Engineer: The target is the protein component of ribonuclease P from Candidatus Levybacteria: MLKKKYRLVGHSLGAKRKVEDALFILRISNNKQKDSRFGFIVSKSIDKRAVVRNRVKRVFRSLIEERIAGIKPGKDFSFIIKRKAIEADRNELSRSLISVLRKEEVLNEKTNS

The starting binder is a nanobody: QVQLQESGGGTVQPGGSLKLSCSAAPEDPISRYVMGWFRQAPGQEREFVAGISRSGGVAYYADSVKGRFTISRDNAMNAVYLQMNSVKAEDTAVYYCAAVEVRSGSDSMTMRRYWGQGTQVTVSS

Structure prediction before any mutation:
Amino acid sequence: MLKKKYRLVGHSLGAKRKVEDALFILRISNNKQKDSRFGFIVSKSIDKRAVVRNRVKRVFRSLIEERIAGIKPGKDFSFIIKRKAIEADRNELSRSLISVLRKEEVLNEKTNS
Amino acid sequence: QVQLQESGGGTVQPGGSLKLSCSAAPEDPISRYVMGWFRQAPGQEREFVAGISRSGGVAYYADSVKGRFTISRDNAMNAVYLQMNSVKAEDTAVYYCAAVEVRSGSDSMTMRRYWGQGTQVTVSS
Repeated sequence: MLKKKYRLVGHSLGAKRKVEDALFILRISNNKQKDSRFGFIVSKSIDKRAVVRNRVKRVFRSLIEERIAGIKPGKDFSFIIKRKAIEADRNELSRSLISVLRKEEVLNEKTNS
Repeated sequence: QVQLQESGGGTVQPGGSLKLSCSAAPEDPISRYVMGWFRQAPGQEREFVAGISRSGGVAYYADSVKGRFTISRDNAMNAVYLQMNSVKAEDTAVYYCAAVEVRSGSDSMTMRRYWGQGTQVTVSS
């Protein structure tokens, strides 16, 4: 169980961005702390079965963890997961996630000349 | 918290190879962390080079090193490695090991990064 200071609690104090993808909505903000925080939201209106909602959140957490070494610190990421994400396979989710993170420049990557 | 020590840096000719190591004390098992390598050339920002999952099953690379560098880990030896092959002048940098603490809940996760001291790699003509 995460301590409260390590958990996204629904709002942040920094600048905010909203990105719409086919599989999720991503909100990104600066949190003025050293730690980046990630929240994953699946509405009961998307699927009423808790097992299904928890499974897709686990997949998102796993995909973020795979790339987390390259994600910039000090940011709050809020994923609002859409129904299509429940139906998508892991590779489709991974491609969409990486594409959005790269486009939003939240990865620690050097731009080629 | 975790204290990381890099080794294996030095001078290498273009096209050559070098292997970097990063370890922690036994009381600080690196199996708890996603591990990564970064580098910083003079006057530039620290940049990501490679990352590897806690189990070692998934590795990810910056485009500039893909196909030339390999990250690996040996949790029993409490170490992570960076094999640098076909090195180029632009690979000259201080290389940093990073340990990423990931704390997860059912609907959340937090990451925190810890840095090593760095080891110099110089690709000389």

Where do they meet?

Analyst: Numbering each chain sequentially, the site covers the target's strand from R37 to F40, the helical stretch from K57 to G70, and nearby loops. The binder's CDR3 runs along the strand, with D107, M109 and M111 making backbone hydrogen bonds to target F40, F38 and S36. CDR2 meets the helix, where binder R54 forms a salt bridge with target E65 and binder Y60 hydrogen-bonds to target R67. Every structure and effect here is computed by a prediction model, not measured.

Engineer: The starting design is our baseline, and all mutations are in the binder. Consider D107E/R112L. Does it raise, lower or preserve predicted binding?

Analyst: It lowers it sharply. Binder E107 loses the backbone hydrogen bond to target F40, and L112 still touches target D35 but cannot form arginine's salt bridge. Either loss could contribute.

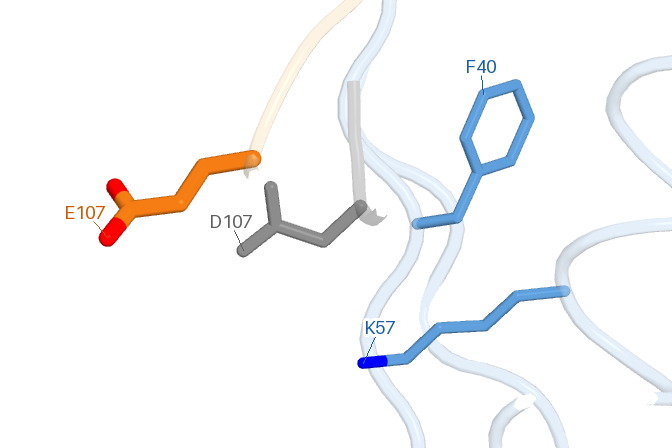
D107E near target F40 and K57, with the old side chain gray, the new one orange and target residues blue. Only one of the repeated predictions is pictured each time, with dashes for its possible hydrogen bonds; the text goes by what most predictions agree on, which may be fewer bonds.

Engineer: Is V102T/S106W predicted to be the better binder?

Analyst: No, predicted worse. Binder T102 keeps its contact with target I68 and adds a hydrogen bond to E65, while W106 retains the backbone bond to target R61. These contacts don't explain the drop.

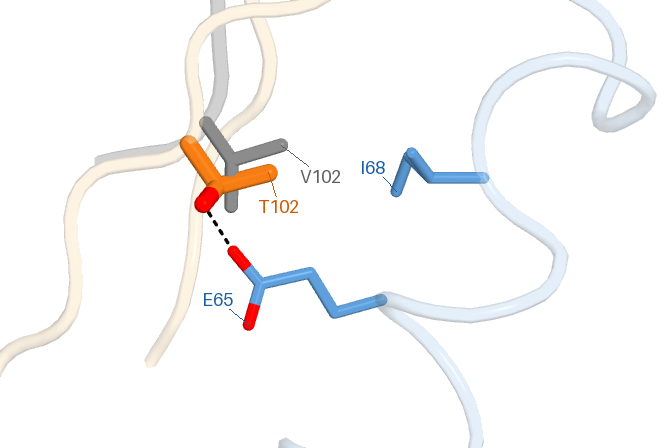
V102T beside target E65 and I68.

Engineer: Is Y60I/R113G worth pursuing?

Analyst: No, it is expected to bind worse. Binder I60 rests against target R67 but has no hydroxyl to bond with it. Glycine at 113 gives up arginine's hydrogen bonds to the target backbone at A69 and I71, so both positions shed polar contacts.

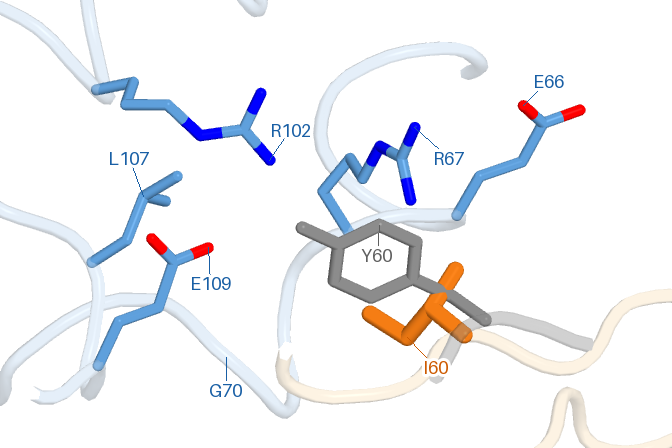
Y60I with target E66, R67, G70 and their neighbors.

Engineer: Will the target be held less tightly after S108P/M109K?

Analyst: Yes, far less tightly by prediction, and the complex has no reliable pose. Binder M109 normally nestles among target F38, F40, R61, I64 and E65. Lysine would plausibly bring a charge into that largely greasy patch, and proline could distort the strand pairing next door.

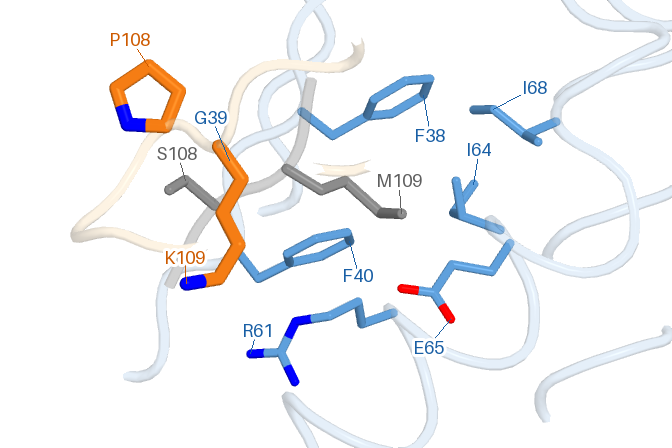
M109K and S108P near target F38, F40 and I64.

Engineer: Tag S104I/R113W as better, worse or a tie.

Analyst: Predicted much worse, again without a trustworthy pose. In the baseline, binder S104 grazes target R61 and R113 bonds to the target backbone. The added bulk may be hard to fit, but there are no dependable new contacts to check.

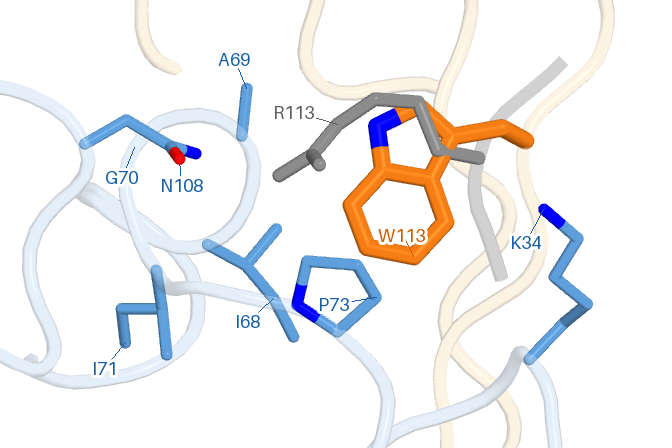
R113W near target A69, I71 and P73.

Engineer: Where does S108K/M109L land relative to the baseline?

Analyst: Below it in predicted binding. Binder L109 keeps methionine's backbone bond to target F38 and the same neighbors, while K108 skims the target as serine does. Lysine near the positive target R61 may be unfavorable, though the pair doesn't isolate that.

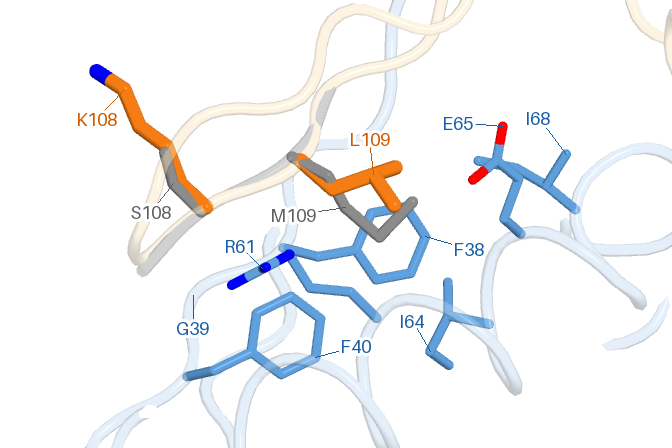
M109L and S108K near target F38, F40 and R61.

Engineer: What does S108W/R113L do to predicted binding?

Analyst: It preserves it. Binder W108 only brushes target F38, F40 and R61, and L113 loses the bonds to the target backbone at A69 and I71. Those bonds therefore look dispensable, unless the tryptophan compensates.

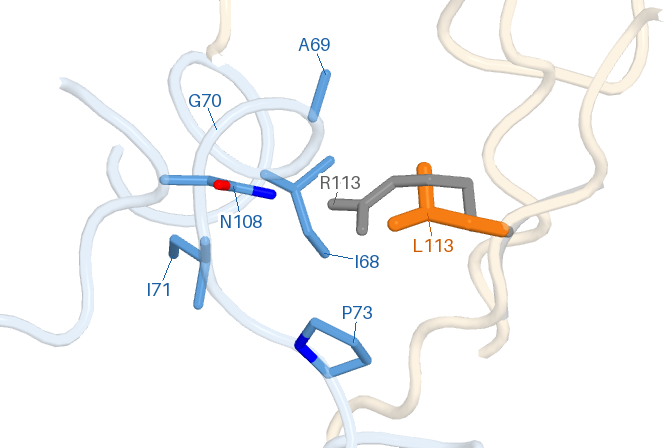
R113L near target A69, G70 and I71.

Engineer: Is R103D/S104D predicted to improve on the baseline?

Analyst: No, predicted far worse. Binder position 103 has no lasting contact before or after, but D104 sits close to the negative target E65. Repulsion is a likely factor, especially as the loop also loses a positive charge.

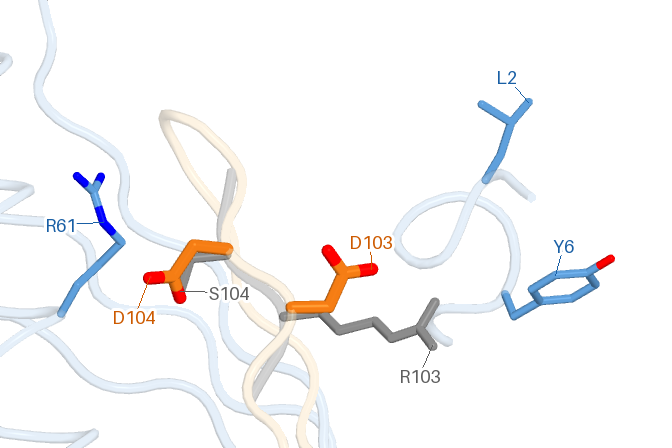
R103D and S104D with target L2, Y6 and R61.

Engineer: Is R54W/M109E worth taking further?

Analyst: No, the expected binding is much worse and the pose is unresolved. Tryptophan cannot replace binder R54's salt bridge to target E65. Glutamate at 109, like lysine earlier, probably suits the hydrophobic patch around target F38 and I64 poorly.

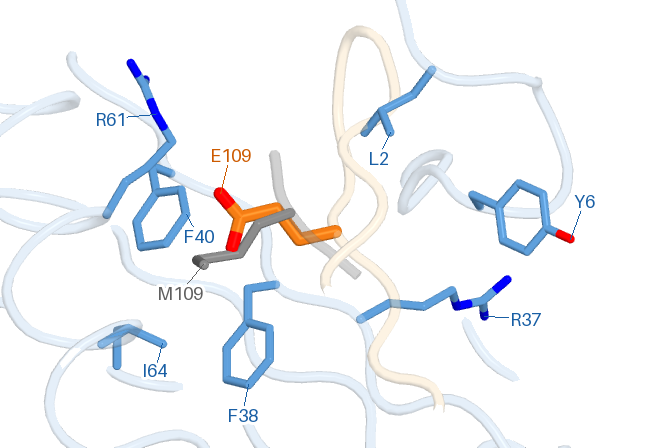
M109E laid onto the earlier design's pose, near target F38, F40 and I64.

Engineer: Does Y60G/D107Y loosen the hold on the target?

Analyst: Yes, greatly, in the prediction. Binder G60 loses contact with target R67, and Y107 loses the backbone bond to target F40. Binder G105 also lets go of target R61, so both CDR2 and CDR3 give up anchors.

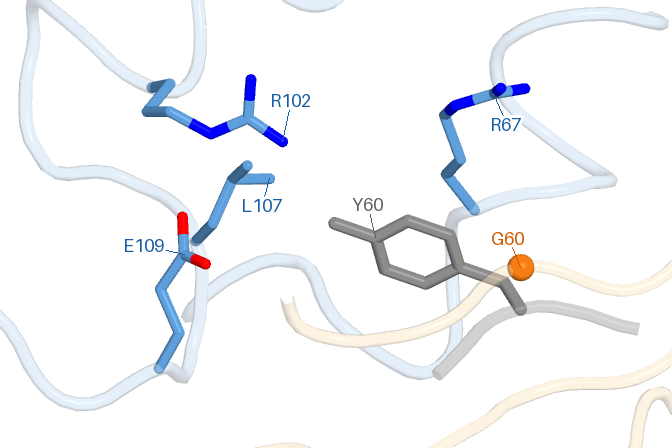
Y60G with target R67, R102, L107 and E109.

Engineer: Better, worse or a tie for T110S/R113Y?

Analyst: Predicted far worse. Binder S110 trades contact with target D35 for Y6 and R37. Binder Y113 keeps the bonds to the target backbone, touches P73 and adds a hydrogen bond to N108. The contacts offer no clear cause, and a fuller set evidently need not mean a better design.

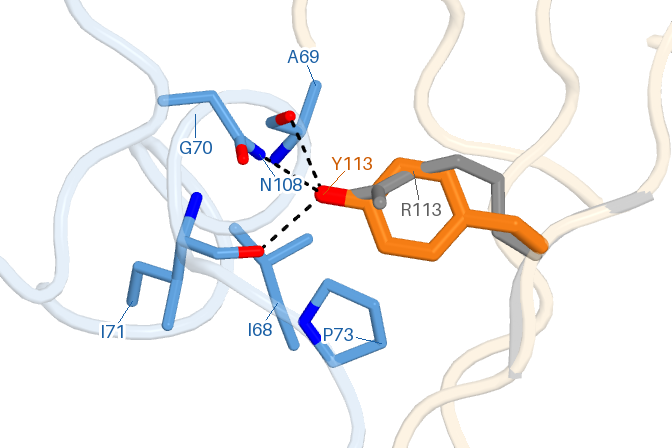
R113Y near target A69, I71, P73 and N108.

Engineer: Where does Y60W/S106D land?

Analyst: Below the baseline, as modelled. Binder W60 lies against target R67 without tyrosine's hydrogen bond, which may be the cost. Binder D106 keeps the backbone bond to target R61, although its new charge could matter too.

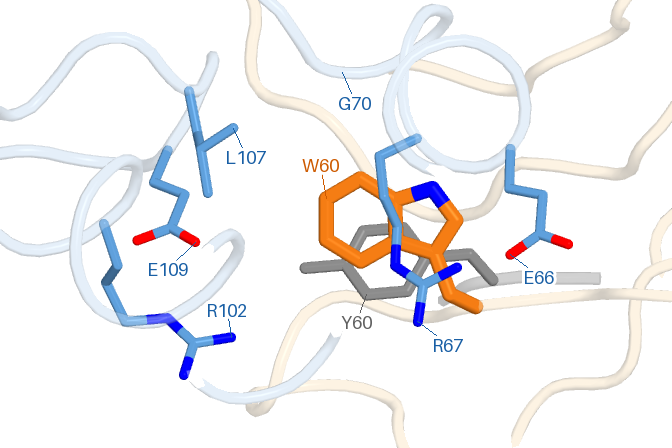
Y60W with target E66, R67, G70 and their neighbors.

Engineer: Consider V100D/S104I. Does predicted binding rise, fall or hold?

Analyst: It falls. Binder V100 sits against target I68 and A69, a nonpolar surface that probably suits aspartate badly, and D100 hardly reaches it. Binder I104 gains contact with target R61, but neighboring G105 loses its hydrogen bond to that residue.

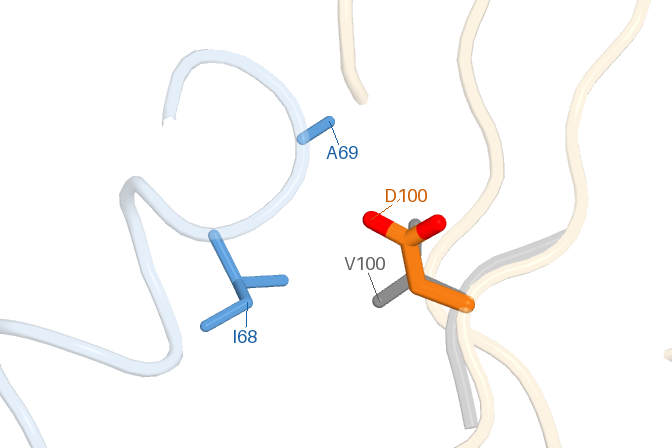
V100D beside target I68 and A69.

Engineer: Is Y60Q/D107N predicted to be the better binder?

Analyst: No, predicted comparable. Binder Q60 both touches and hydrogen-bonds to target R67. Binder N107 keeps the backbone bond to target F40 and adds a bond to K57. This suggests that hydrogen bonding matters more than the ring at 60, and size more than charge at 107.

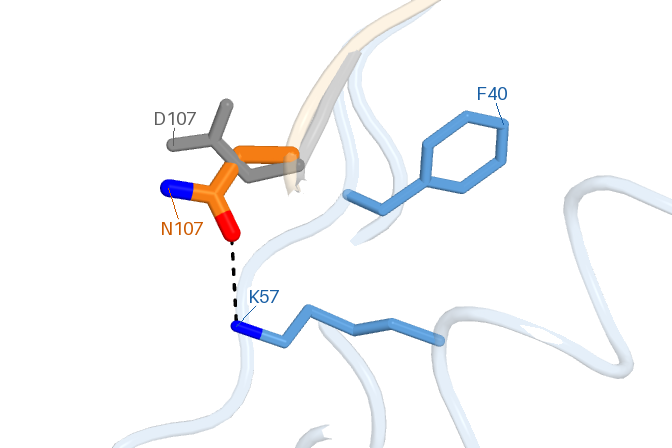
D107N beside target F40 and K57.

Engineer: Is G57S/V58S worth pursuing?

Analyst: Not for binding, which is expected to stay about the same. Binder position 57 remains off the target, and S58 has only a faint version of valine's contact with target E66. That contact appears to contribute little.

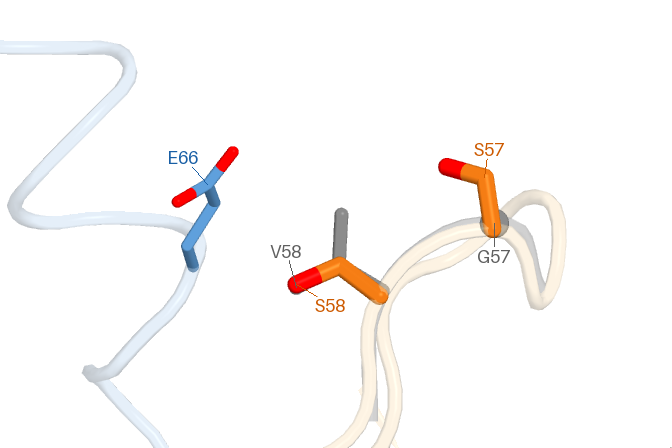
V58S and G57S near target E66.

Engineer: Will the target be bound less tightly after G36A/M111Y?

Analyst: No, more tightly by prediction, so this variant becomes the baseline. Binder Y111 keeps methionine's contacts with target S36, F38 and I68, adds D35, and still bonds to the S36 backbone, though no longer through its own backbone. The ring may cover this surface more fully. Binder A36 only grazes target A69, like glycine, but cannot be denied a share. The gain comes despite binder F38 and F48 losing interactions with target N108.

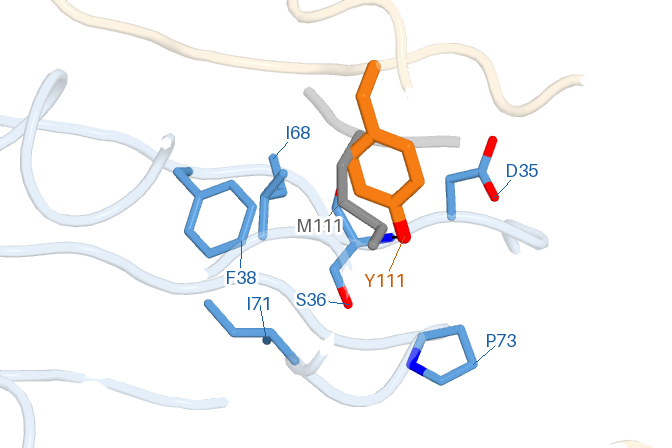
M111Y among target D35, S36, F38, I68, I71 and P73.

Engineer: On that baseline, is V34H/T110L better, worse or a tie?

Analyst: Predicted much worse. Binder H34 keeps valine's contacts with target E65 and I68 and adds a hydrogen bond to E65. Binder L110 touches target Y6 as well as R37. Meanwhile Y111 loses target D35 and its bond to S36, bonding instead to the backbone of I71 and K72. That rearrangement may be the cost.

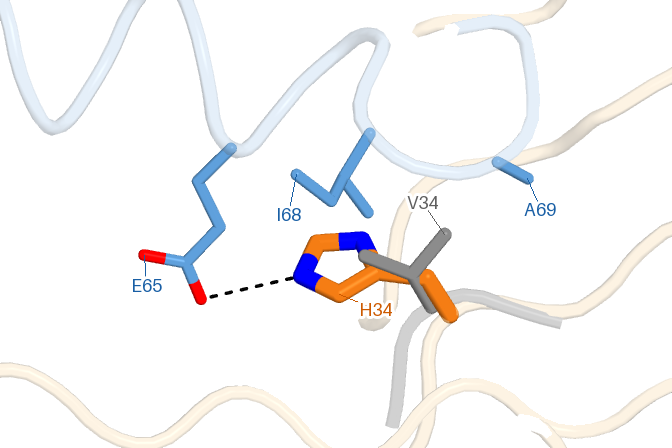
V34H beside target E65, I68 and A69.

Engineer: Where does A59T/M109L land against the same baseline?

Analyst: Above it in the prediction, and both mutations are kept. Binder L109 preserves the backbone bond to target F38 and the contacts with F38, R61 and I64, and adds E65. Binder T59 makes no lasting contact, yet nearby S53 now touches target E66 and Y60 reaches A69. Since M109L also appears in the weaker S108K variant, leucine looks compatible with the patch, but the gain may depend on T59 or the earlier mutations.

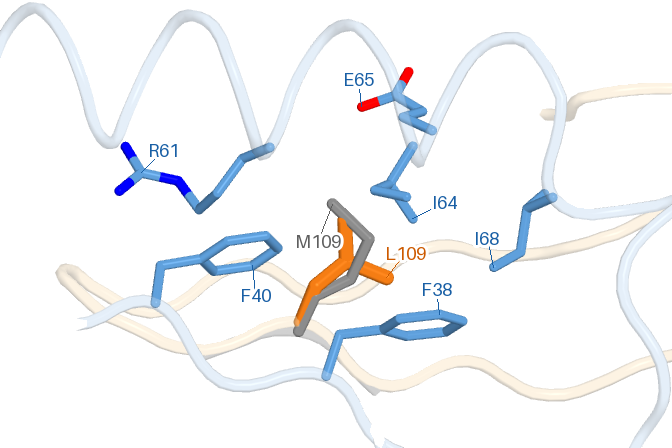
M109L among target F38, F40, R61, I64, E65 and I68.

Engineer: Which design comes out best overall?

Analyst: G36A/A59T/M109L/M111Y, which is predicted to bind better than the start and has a confidently modelled interface: QVQLQESGGGTVQPGGSLKLSCSAAPEDPISRYVMAWFRQAPGQEREFVAGISRSGGVTYYADSVKGRFTISRDNAMNAVYLQMNSVKAEDTAVYYCAAVEVRSGSDSLTYRRYWGQGTQVTVSS

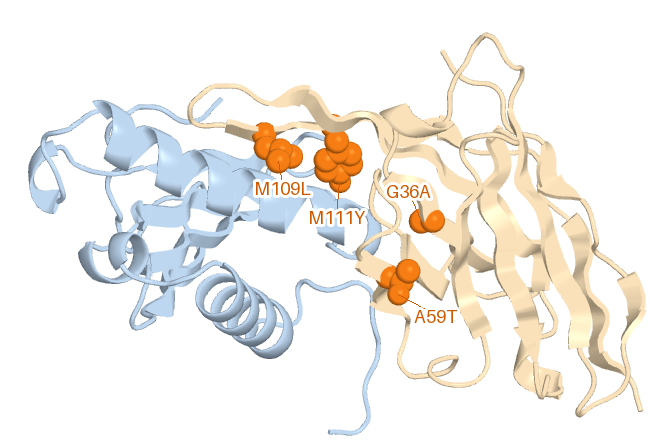
The final complex, with the target pale blue, the binder pale orange and side chains that differ from the start as orange spheres.

Engineer: What does this target want from a binder?

Analyst: The predictions favor a CDR3 that pairs with the target strand at F38 and F40 and holds R61 through the backbone of binder G105 and S106. That goes with a short polar residue at binder 107, aspartate or asparagine, and a hydrophobic one at 109, leucine or methionine. The best design also keeps threonine at 110, tyrosine at 111 against target F38 and I68, and valines at 34, 100 and 102 along the helix.

In CDR2, they favor tyrosine or glutamine at binder 60, able to hydrogen-bond around target R67, although in the final design tyrosine bonds to the backbone of E66 and A69 instead. Binder R54 retains its salt bridge to target E65, while 57 and 58 appear tolerant.

They disfavor charge at binder 109, acids at 100 and 104, and longer side chains at 107. Variants replacing S106 or T110 also fare worse, as do those adding a hydrogen bond to target E65 from binder 34 or 102. Because every variant carries a pair of mutations, each of these preferences remains an inference.